User: My starting design is a nanobody against the bacterial molecular chaperone TorD. How does it sit on the target?

Target: MSTFTLNAENLQALSRLFTYPETWPVTDIQRLALTAGEVTGGAAADDFNLTTLQNNYVRLFINTLPEVPCPPYGSFYLEGTLMGPSTIRLKKMYREYGFETDEIPDHIAVELEFLALLSTLSSHDLVREDYDFLLGHLRQWVPDFFKQVERSDDTGFYKEVSRYAKQVLF

Starting nanobody: QVQLQESGGGLVQPGGSLRLSCAASGFTLGKKLMRWYRQAPGEEREFVAFIIPRGDTTNYADSVKGRFTISRDNGKNTLYLQMNSLKPEDTAVYFCVAQGRGNELSWGQGTQVTVSS

Here is the predicted structure of the unmutated complex.
Amino acid sequence: MSTFTLNAENLQALSRLFTYPETWPVTDIQRLALTAGEVTGGAAADDFNLTTLQNNYVRLFINTLPEVPCPPYGSFYLEGTLMGPSTIRLKKMYREYGFETDEIPDHIAVELEFLALLSTLSSHDLVREDYDFLLGHLRQWVPDFFKQVERSDDTGFYKEVSRYAKQVLF
Amino acid sequence: QVQLQESGGGLVQPGGSLRLSCAASGFTLGKKLMRWYRQAPGEEREFVAFIIPRGDTTNYADSVKGRFTISRDNGKNTLYLQMNSLKPEDTAVYFCVAQGRGNELSWGQGTQVTVSS
Repeated sequence: MSTFTLNAENLQALSRLFTYPETWPVTDIQRLALTAGEVTGGAAADDFNLTTLQNNYVRLFINTLPEVPCPPYGSFYLEGTLMGPSTIRLKKMYREYGFETDEIPDHIAVELEFLALLSTLSSHDLVREDYDFLLGHLRQWVPDFFKQVERSDDTGFYKEVSRYAKQVLF
Repeated sequence: QVQLQESGGGLVQPGGSLRLSCAASGFTLGKKLMRWYRQAPGEEREFVAFIIPRGDTTNYADSVKGRFTISRDNGKNTLYLQMNSLKPEDTAVYFCVAQGRGNELSWGQGTQVTVSS
């Protein structure tokens, strides 16, 4: 598969890359290196490892005082709050497809995962309409999210993930 | 625990019909994306049909359109595949598949359909 194609494989890789890394994501990191044209700090730096990646994820997206630098939720950027009207609309759409998640519905990893699912079903007109809606929704808020990642990511890893995401989504 | 049990397979002559059933337990079938796949000997598993909760919207592989119908009875928590105008090319093990969390799929054990004169 092409590294820049808007398809299920790239969307699933991006979803995993924006998910807390339980293990070292060898395949996804290799894919990221191909899209960037540069090896991430992890491949070049002796001290960049799973623990460093995990700490970086938490600092950027989960828990940093005084506030989370890069909240990975669409409603934050669109509506200034969690669980806004756009979150509710996504939750309804997920239910219509029987799609389940343990995360907040508009977390970037969840929206990417659901877009990947829809892309495997998109030959039907109703599914195509929902696919187009979700893609448009992502395109509305992720540029602002990516700007926050670019400003806040000291290691450069999530800057490269964001660059890859821009190439796939735009 | 999610469990899927297919039944209704068998031997049938070309042009014949069969109805496959898939009894589900451990989840509400009507709230899930449900699929049928099939696997002929020596082949990879092949998509046949899906049904989603939204208005029971359905879709089919080109090879079965107009001949096969996916449906469900939510009161019986059962998925169906009505197969008409069967051809030797339809010979395969047919699997009921439920969408799990994320990209996970739960597979039934399959039921054999053999179309032969």

Expert: All structures and binding outcomes here are computed predictions, not laboratory measurements. Numbering runs sequentially along each chain and follows no antibody scheme.

The binder's Leu33 rests against target Leu117 and Leu121, with Phe50 also on Leu121, while its Ile52 and Pro53 cover target Tyr97. Salt bridges surround this hydrophobic centre, joining binder Lys32 to target Glu100, Arg54 to Glu96 and Asp130, and Arg101 to Asp102. In CDR3, Asn103 meets target Gln12 and Glu113.

User: How would you characterise the impact of p.Ile52Thr on the bound state?

Expert: The bound state is predicted to be greatly destabilised. Ile52, in CDR2, lies against target Tyr97, and with threonine there the nanobody has no reliable placement. A smaller, more polar side chain probably covers the aromatic ring poorly.

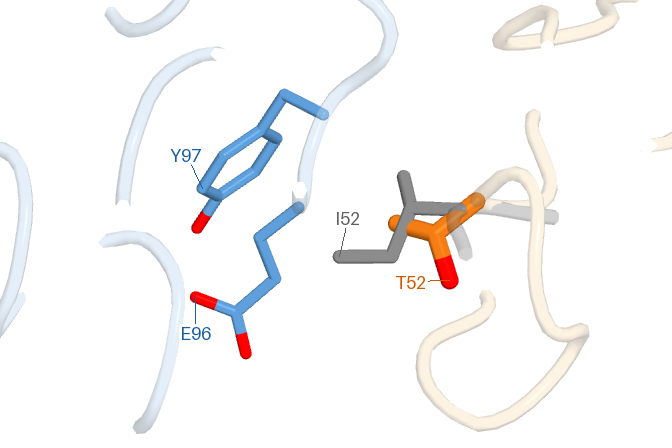
The p.Ile52Thr change, with the old side chain in gray, the new one in orange, and target Glu96 and Tyr97 in blue. Each close-up shows one of several predicted models, with close polar atoms joined by dashes; some don't hold up in repeat predictions, and the text doesn't count them.

User: Will p.Gln99Arg let the binder engage the target more strongly?

Expert: No, far less strongly, by prediction. Gln99 in CDR3 only grazes target Leu117, yet the arginine variant finds no convincing binding mode. A long, charged side chain may be hard to accommodate beside that leucine.

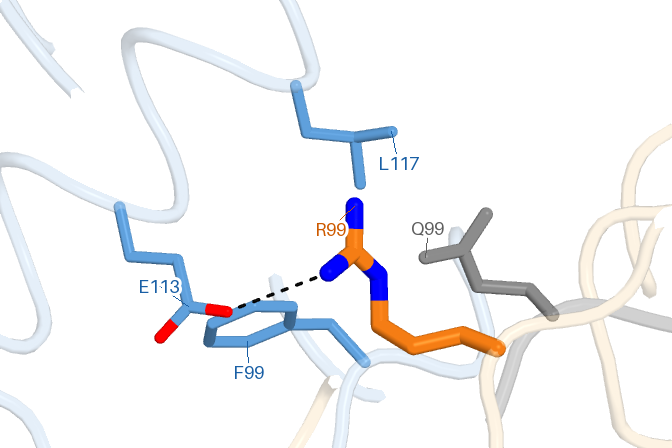
The p.Gln99Arg change with target Phe99, Glu113 and Leu117.

User: Would p.Arg35His/p.Ile52Thr be a stronger or a weaker candidate?

Expert: Much weaker, the predictions suggest. Binder Arg35 brushes target Leu117 and Ile52 covers target Tyr97, but the variant's position is uncertain. Thr52 is already damaging alone, so this round shows only that His35 does not rescue it.

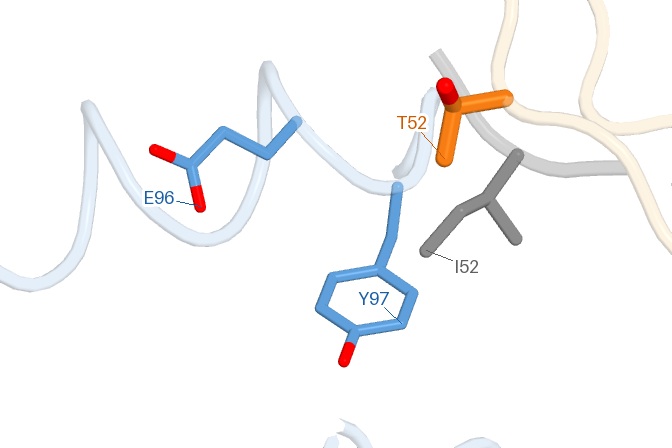
The p.Ile52Thr change with target Glu96 and Tyr97.

User: How does p.Gly55Asp/p.Leu105Glu fare compared with the parent sequence, which is still the starting design?

Expert: It is predicted to fare far better, and it becomes the parent sequence. Neither position 55 in CDR2 nor 105 in CDR3 keeps a consistent target contact, before or after. Elsewhere, binder Gly102 gains a backbone-to-backbone hydrogen bond with target Glu100, and binder Asn103 gains a hydrogen bond to the backbone of target Glu113 while leaving Gln12. The acidic residues may act indirectly on loop shape, but neither can be credited separately.

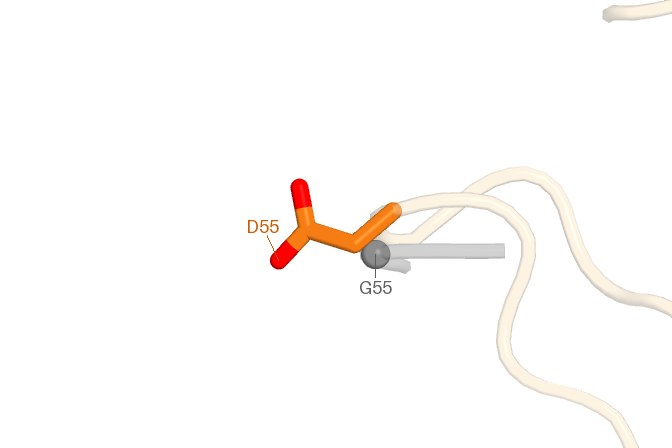
The p.Gly55Asp change, with no target residue near enough to be drawn.

User: Is this binder improved by p.Arg101Pro?

Expert: It appears not; predicted binding worsens. In the parent sequence, Arg101 forms salt bridges with target Glu100 and Asp102, whereas proline only skims Glu100. Losing the positive charge facing this acidic loop is the likely cost.

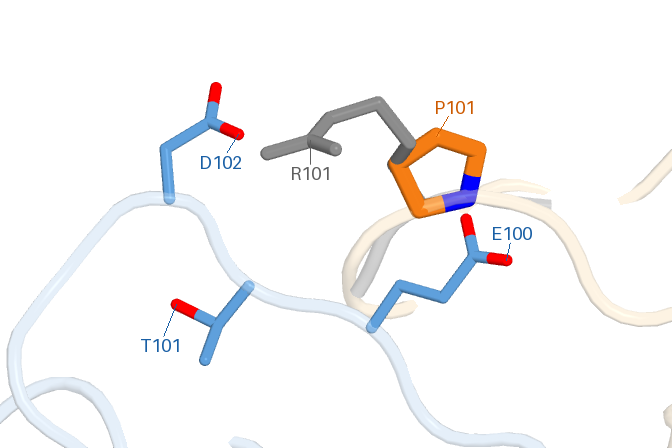
The p.Arg101Pro change with target Glu100, Thr101 and Asp102.

User: Tell me what p.Arg54Phe does to affinity for the target.

Expert: It sharply lowers the predicted affinity. Binder Arg54 pairs with target Glu96 and Asp130, leans on Glu96 and Leu126, and shares a backbone hydrogen bond with Glu96. No dependable complex emerges with phenylalanine, which might suit the leucine but cannot complement the carboxylates.

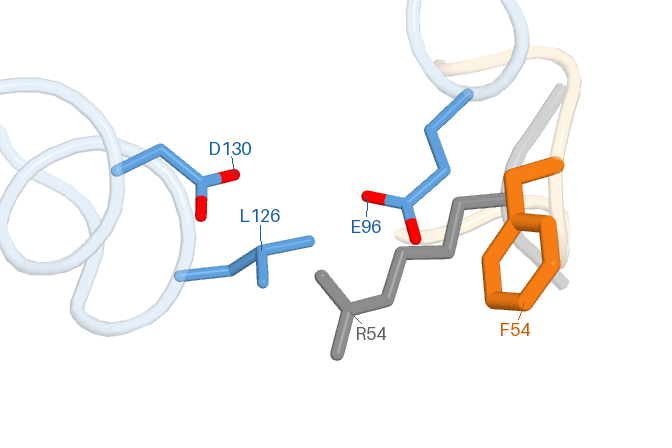
The p.Arg54Phe change with target Glu96, Leu126 and Asp130.

User: What is the impact of p.Asn59Tyr on the bound state?

Expert: The modelled bound state is about as stable, so the parent sequence stays. Asn59 in CDR2 sits against target His124. Tyrosine keeps that contact and reaches target Ser122, but binder Thr57 loses its own contact with His124. The gain and loss may cancel.

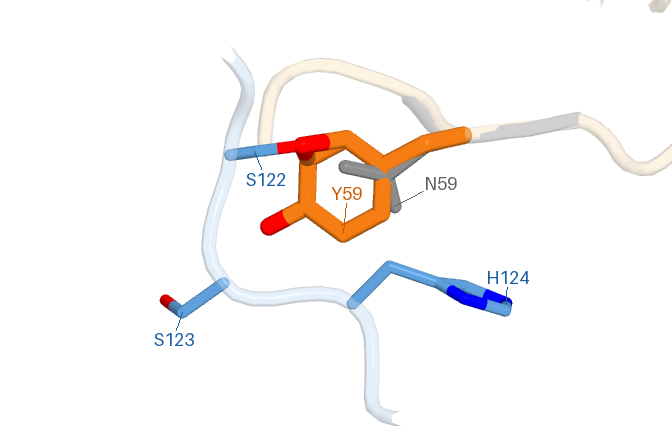
The p.Asn59Tyr change with target Ser122, Ser123 and His124.

User: Will p.Arg54Tyr/p.Thr58Arg let the binder engage more strongly?

Expert: No, it is expected to engage far less strongly. The variant, which cannot be placed with confidence, replaces both the salt-bridging Arg54 and a threonine that hardly reaches target His124. It echoes the phenylalanine result at binder position 54, although Arg58 could add harm of its own.

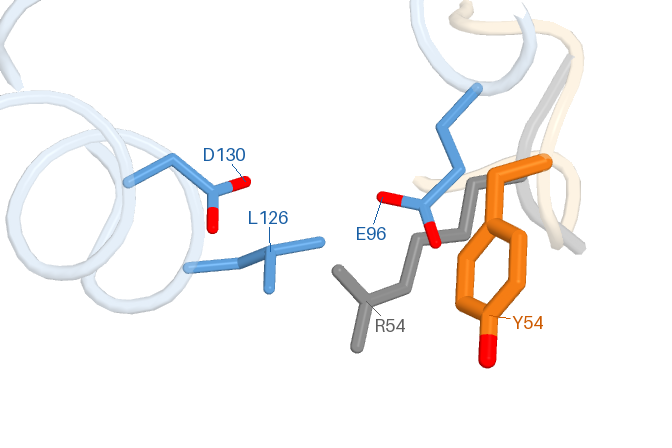
The p.Arg54Tyr change with target Glu96, Leu126 and Asp130.

User: Would p.Lys31Tyr make a stronger or a weaker candidate?

Expert: Neither; it seems equivalent in the predictions and is not kept. Lysine and tyrosine at this CDR1 position both make only glancing contact with target Gly98, so the side chain probably contributes little.

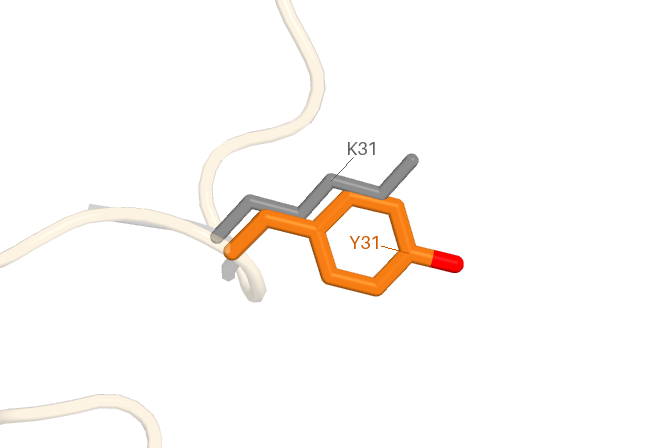
The p.Lys31Tyr change, with no target residue near enough to be drawn.

User: How does p.Leu33Gly/p.Gln99Lys fare compared with the parent sequence?

Expert: It is predicted to fare far worse. Binder Leu33 nestles against target Leu117 and Leu121, and binder Gln99 now also rests on Leu117. The variant has no well-defined docking position. Glycine removes a hydrophobic side chain and lysine brings charge to the same patch, so either or both could be responsible.

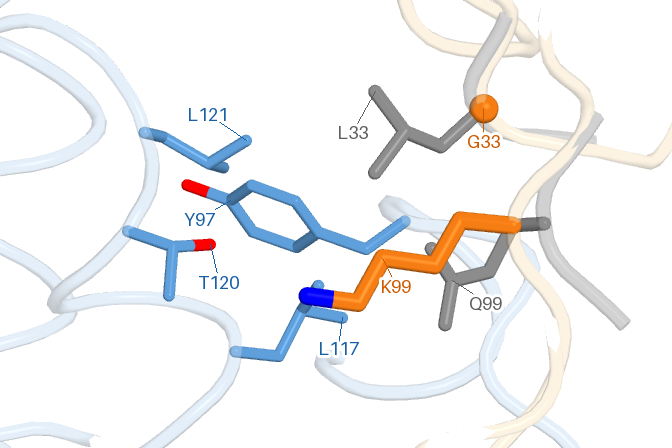
The p.Leu33Gly/p.Gln99Lys variant laid onto the parent's pose, with target Tyr97, Leu117, Thr120 and Leu121.

User: Is the binder improved by p.Ile52His?

Expert: It appears not; computed binding worsens greatly. Isoleucine's fit against target Tyr97 gives way to an unresolved arrangement. Since both the smaller threonine and the ring-shaped histidine do badly, this spot seems to need aliphatic character.

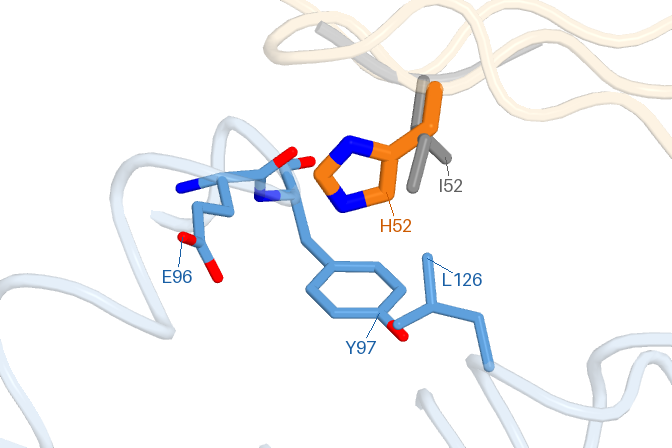
The p.Ile52His variant laid onto the parent's pose, with target Glu96, Tyr97 and Leu126.

User: Tell me what p.Asn103Gln does to affinity.

Expert: It lowers the predicted affinity. Binder Asn103 lies against target Glu113, hydrogen bonding to that residue's backbone and also through its own. Of these, glutamine keeps only the bond from its own backbone, and it rests on target Gln12. Binder Gly102 also loses its bond to target Glu100, and binder Arg54 its bridge to Asp130. The extra methylene probably pushes the amide out of register.

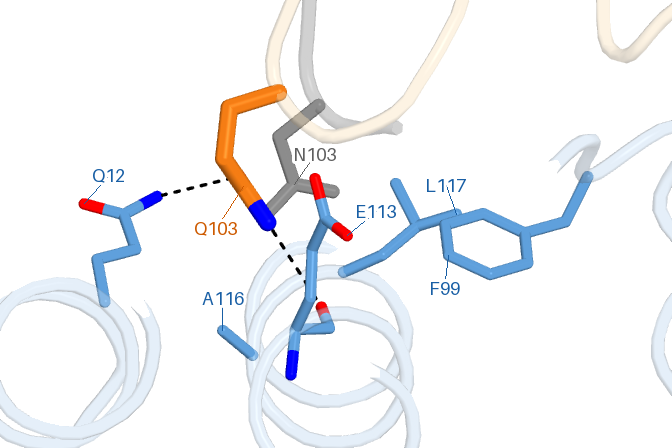
The p.Asn103Gln change with target Gln12, Phe99, Glu113, Ala116 and Leu117.

User: How would you characterise the effect of p.Lys32Tyr on the bound state?

Expert: The modelled bound state is destabilised. Lys32 in CDR1 forms a salt bridge with target Glu100. Tyrosine hydrogen bonds to that glutamate and lies against it, but this apparently does not make up for the charge pairing.

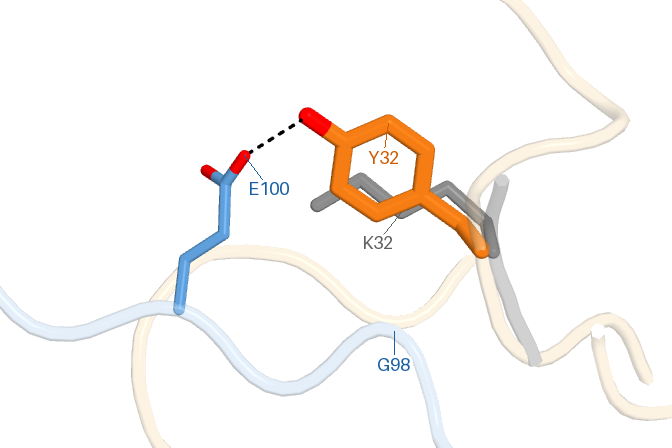
The p.Lys32Tyr change with target Gly98 and Glu100.

User: Will p.Gln99Asn let the binder engage more strongly?

Expert: Yes, more strongly, by prediction, and the variant becomes the parent sequence. Glutamine presses on target Leu117, while the shorter asparagine just brushes it. Reduced contact does not itself explain the gain. Relief of crowding is plausible, and would fit the poor results of the variants with arginine or lysine here.

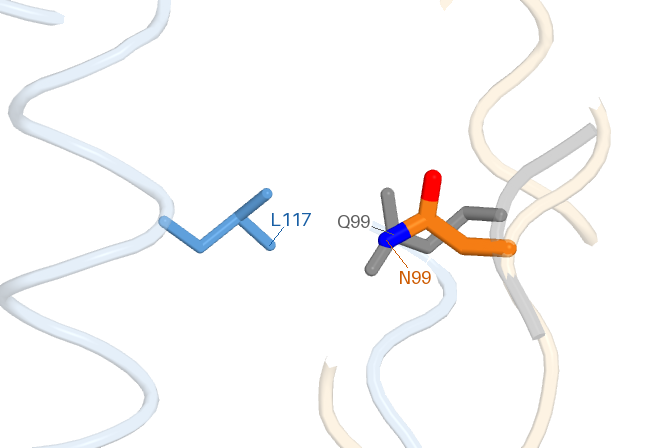
The p.Gln99Asn change with target Leu117.

User: Would p.Ile52Asn/p.Asn103Gly be a stronger or a weaker candidate?

Expert: Far weaker, it seems from the prediction. In the parent sequence, Ile52 covers target Tyr97 and Asn103 hydrogen bonds with target Gln12 and Glu113. The variant yields no trustworthy complex. A polar residue at 52 and a missing amide at 103 could each hurt, and this round cannot separate them.

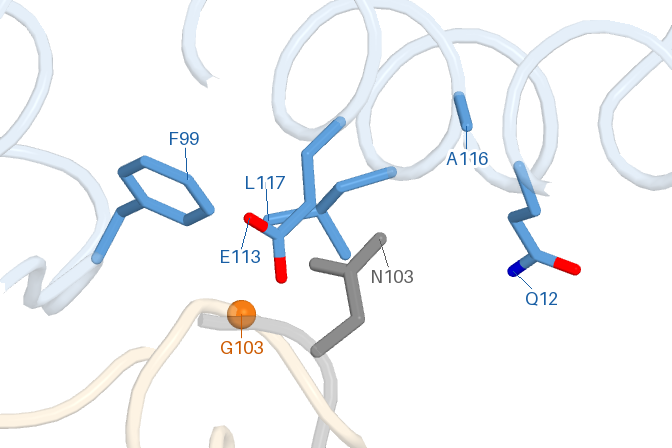
The p.Asn103Gly change with target Gln12, Phe99, Glu113, Ala116 and Leu117.

User: Which design comes out best overall?

Expert: The one carrying p.Gly55Asp/p.Gln99Asn/p.Leu105Glu. It is predicted to bind far better than the start, with moderate confidence in its modelled interface.

Final nanobody: QVQLQESGGGLVQPGGSLRLSCAASGFTLGKKLMRWYRQAPGEEREFVAFIIPRDDTTNYADSVKGRFTISRDNGKNTLYLQMNSLKPEDTAVYFCVANGRGNEESWGQGTQVTVSS

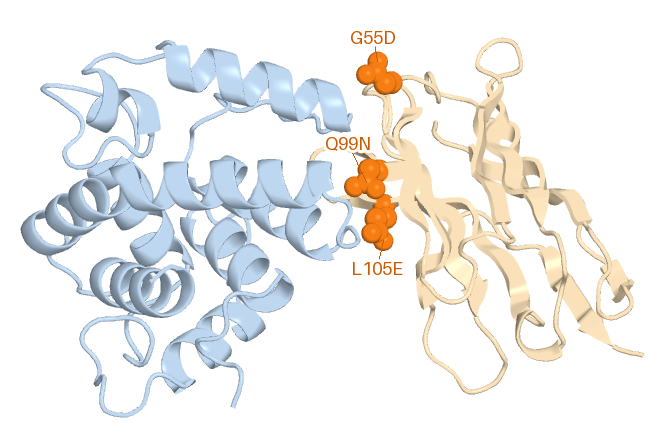
The whole final complex, with the target in pale blue, the binder in pale orange and the side chains that differ from the start as orange spheres.

User: What does this target want from a binder?

Expert: The predictions favor a hydrophobic centre, with binder Leu33 and Phe50 on the target's Leu117 and Leu121 patch, and binder Ile52 and Pro53 on its Tyr97. Around that, they favor positive side chains at binder positions 32, 54 and 101, facing target Glu100, Glu96 and Asp102 respectively.

In CDR3 they prefer short amides: Asn99 beside target Leu117, and Asn103 bonding to target Gln12 and Glu113, with the Gly102 backbone paired to target Glu100. Binder Asp55 and Glu105 are favored as a pair despite lacking steady contact, while tyrosine at 31 or 59 is tolerated without benefit. The predictions argue against polar replacements at binder position 52, longer side chains at 99 or 103, and trading the salt-bridging residues for aromatics or proline.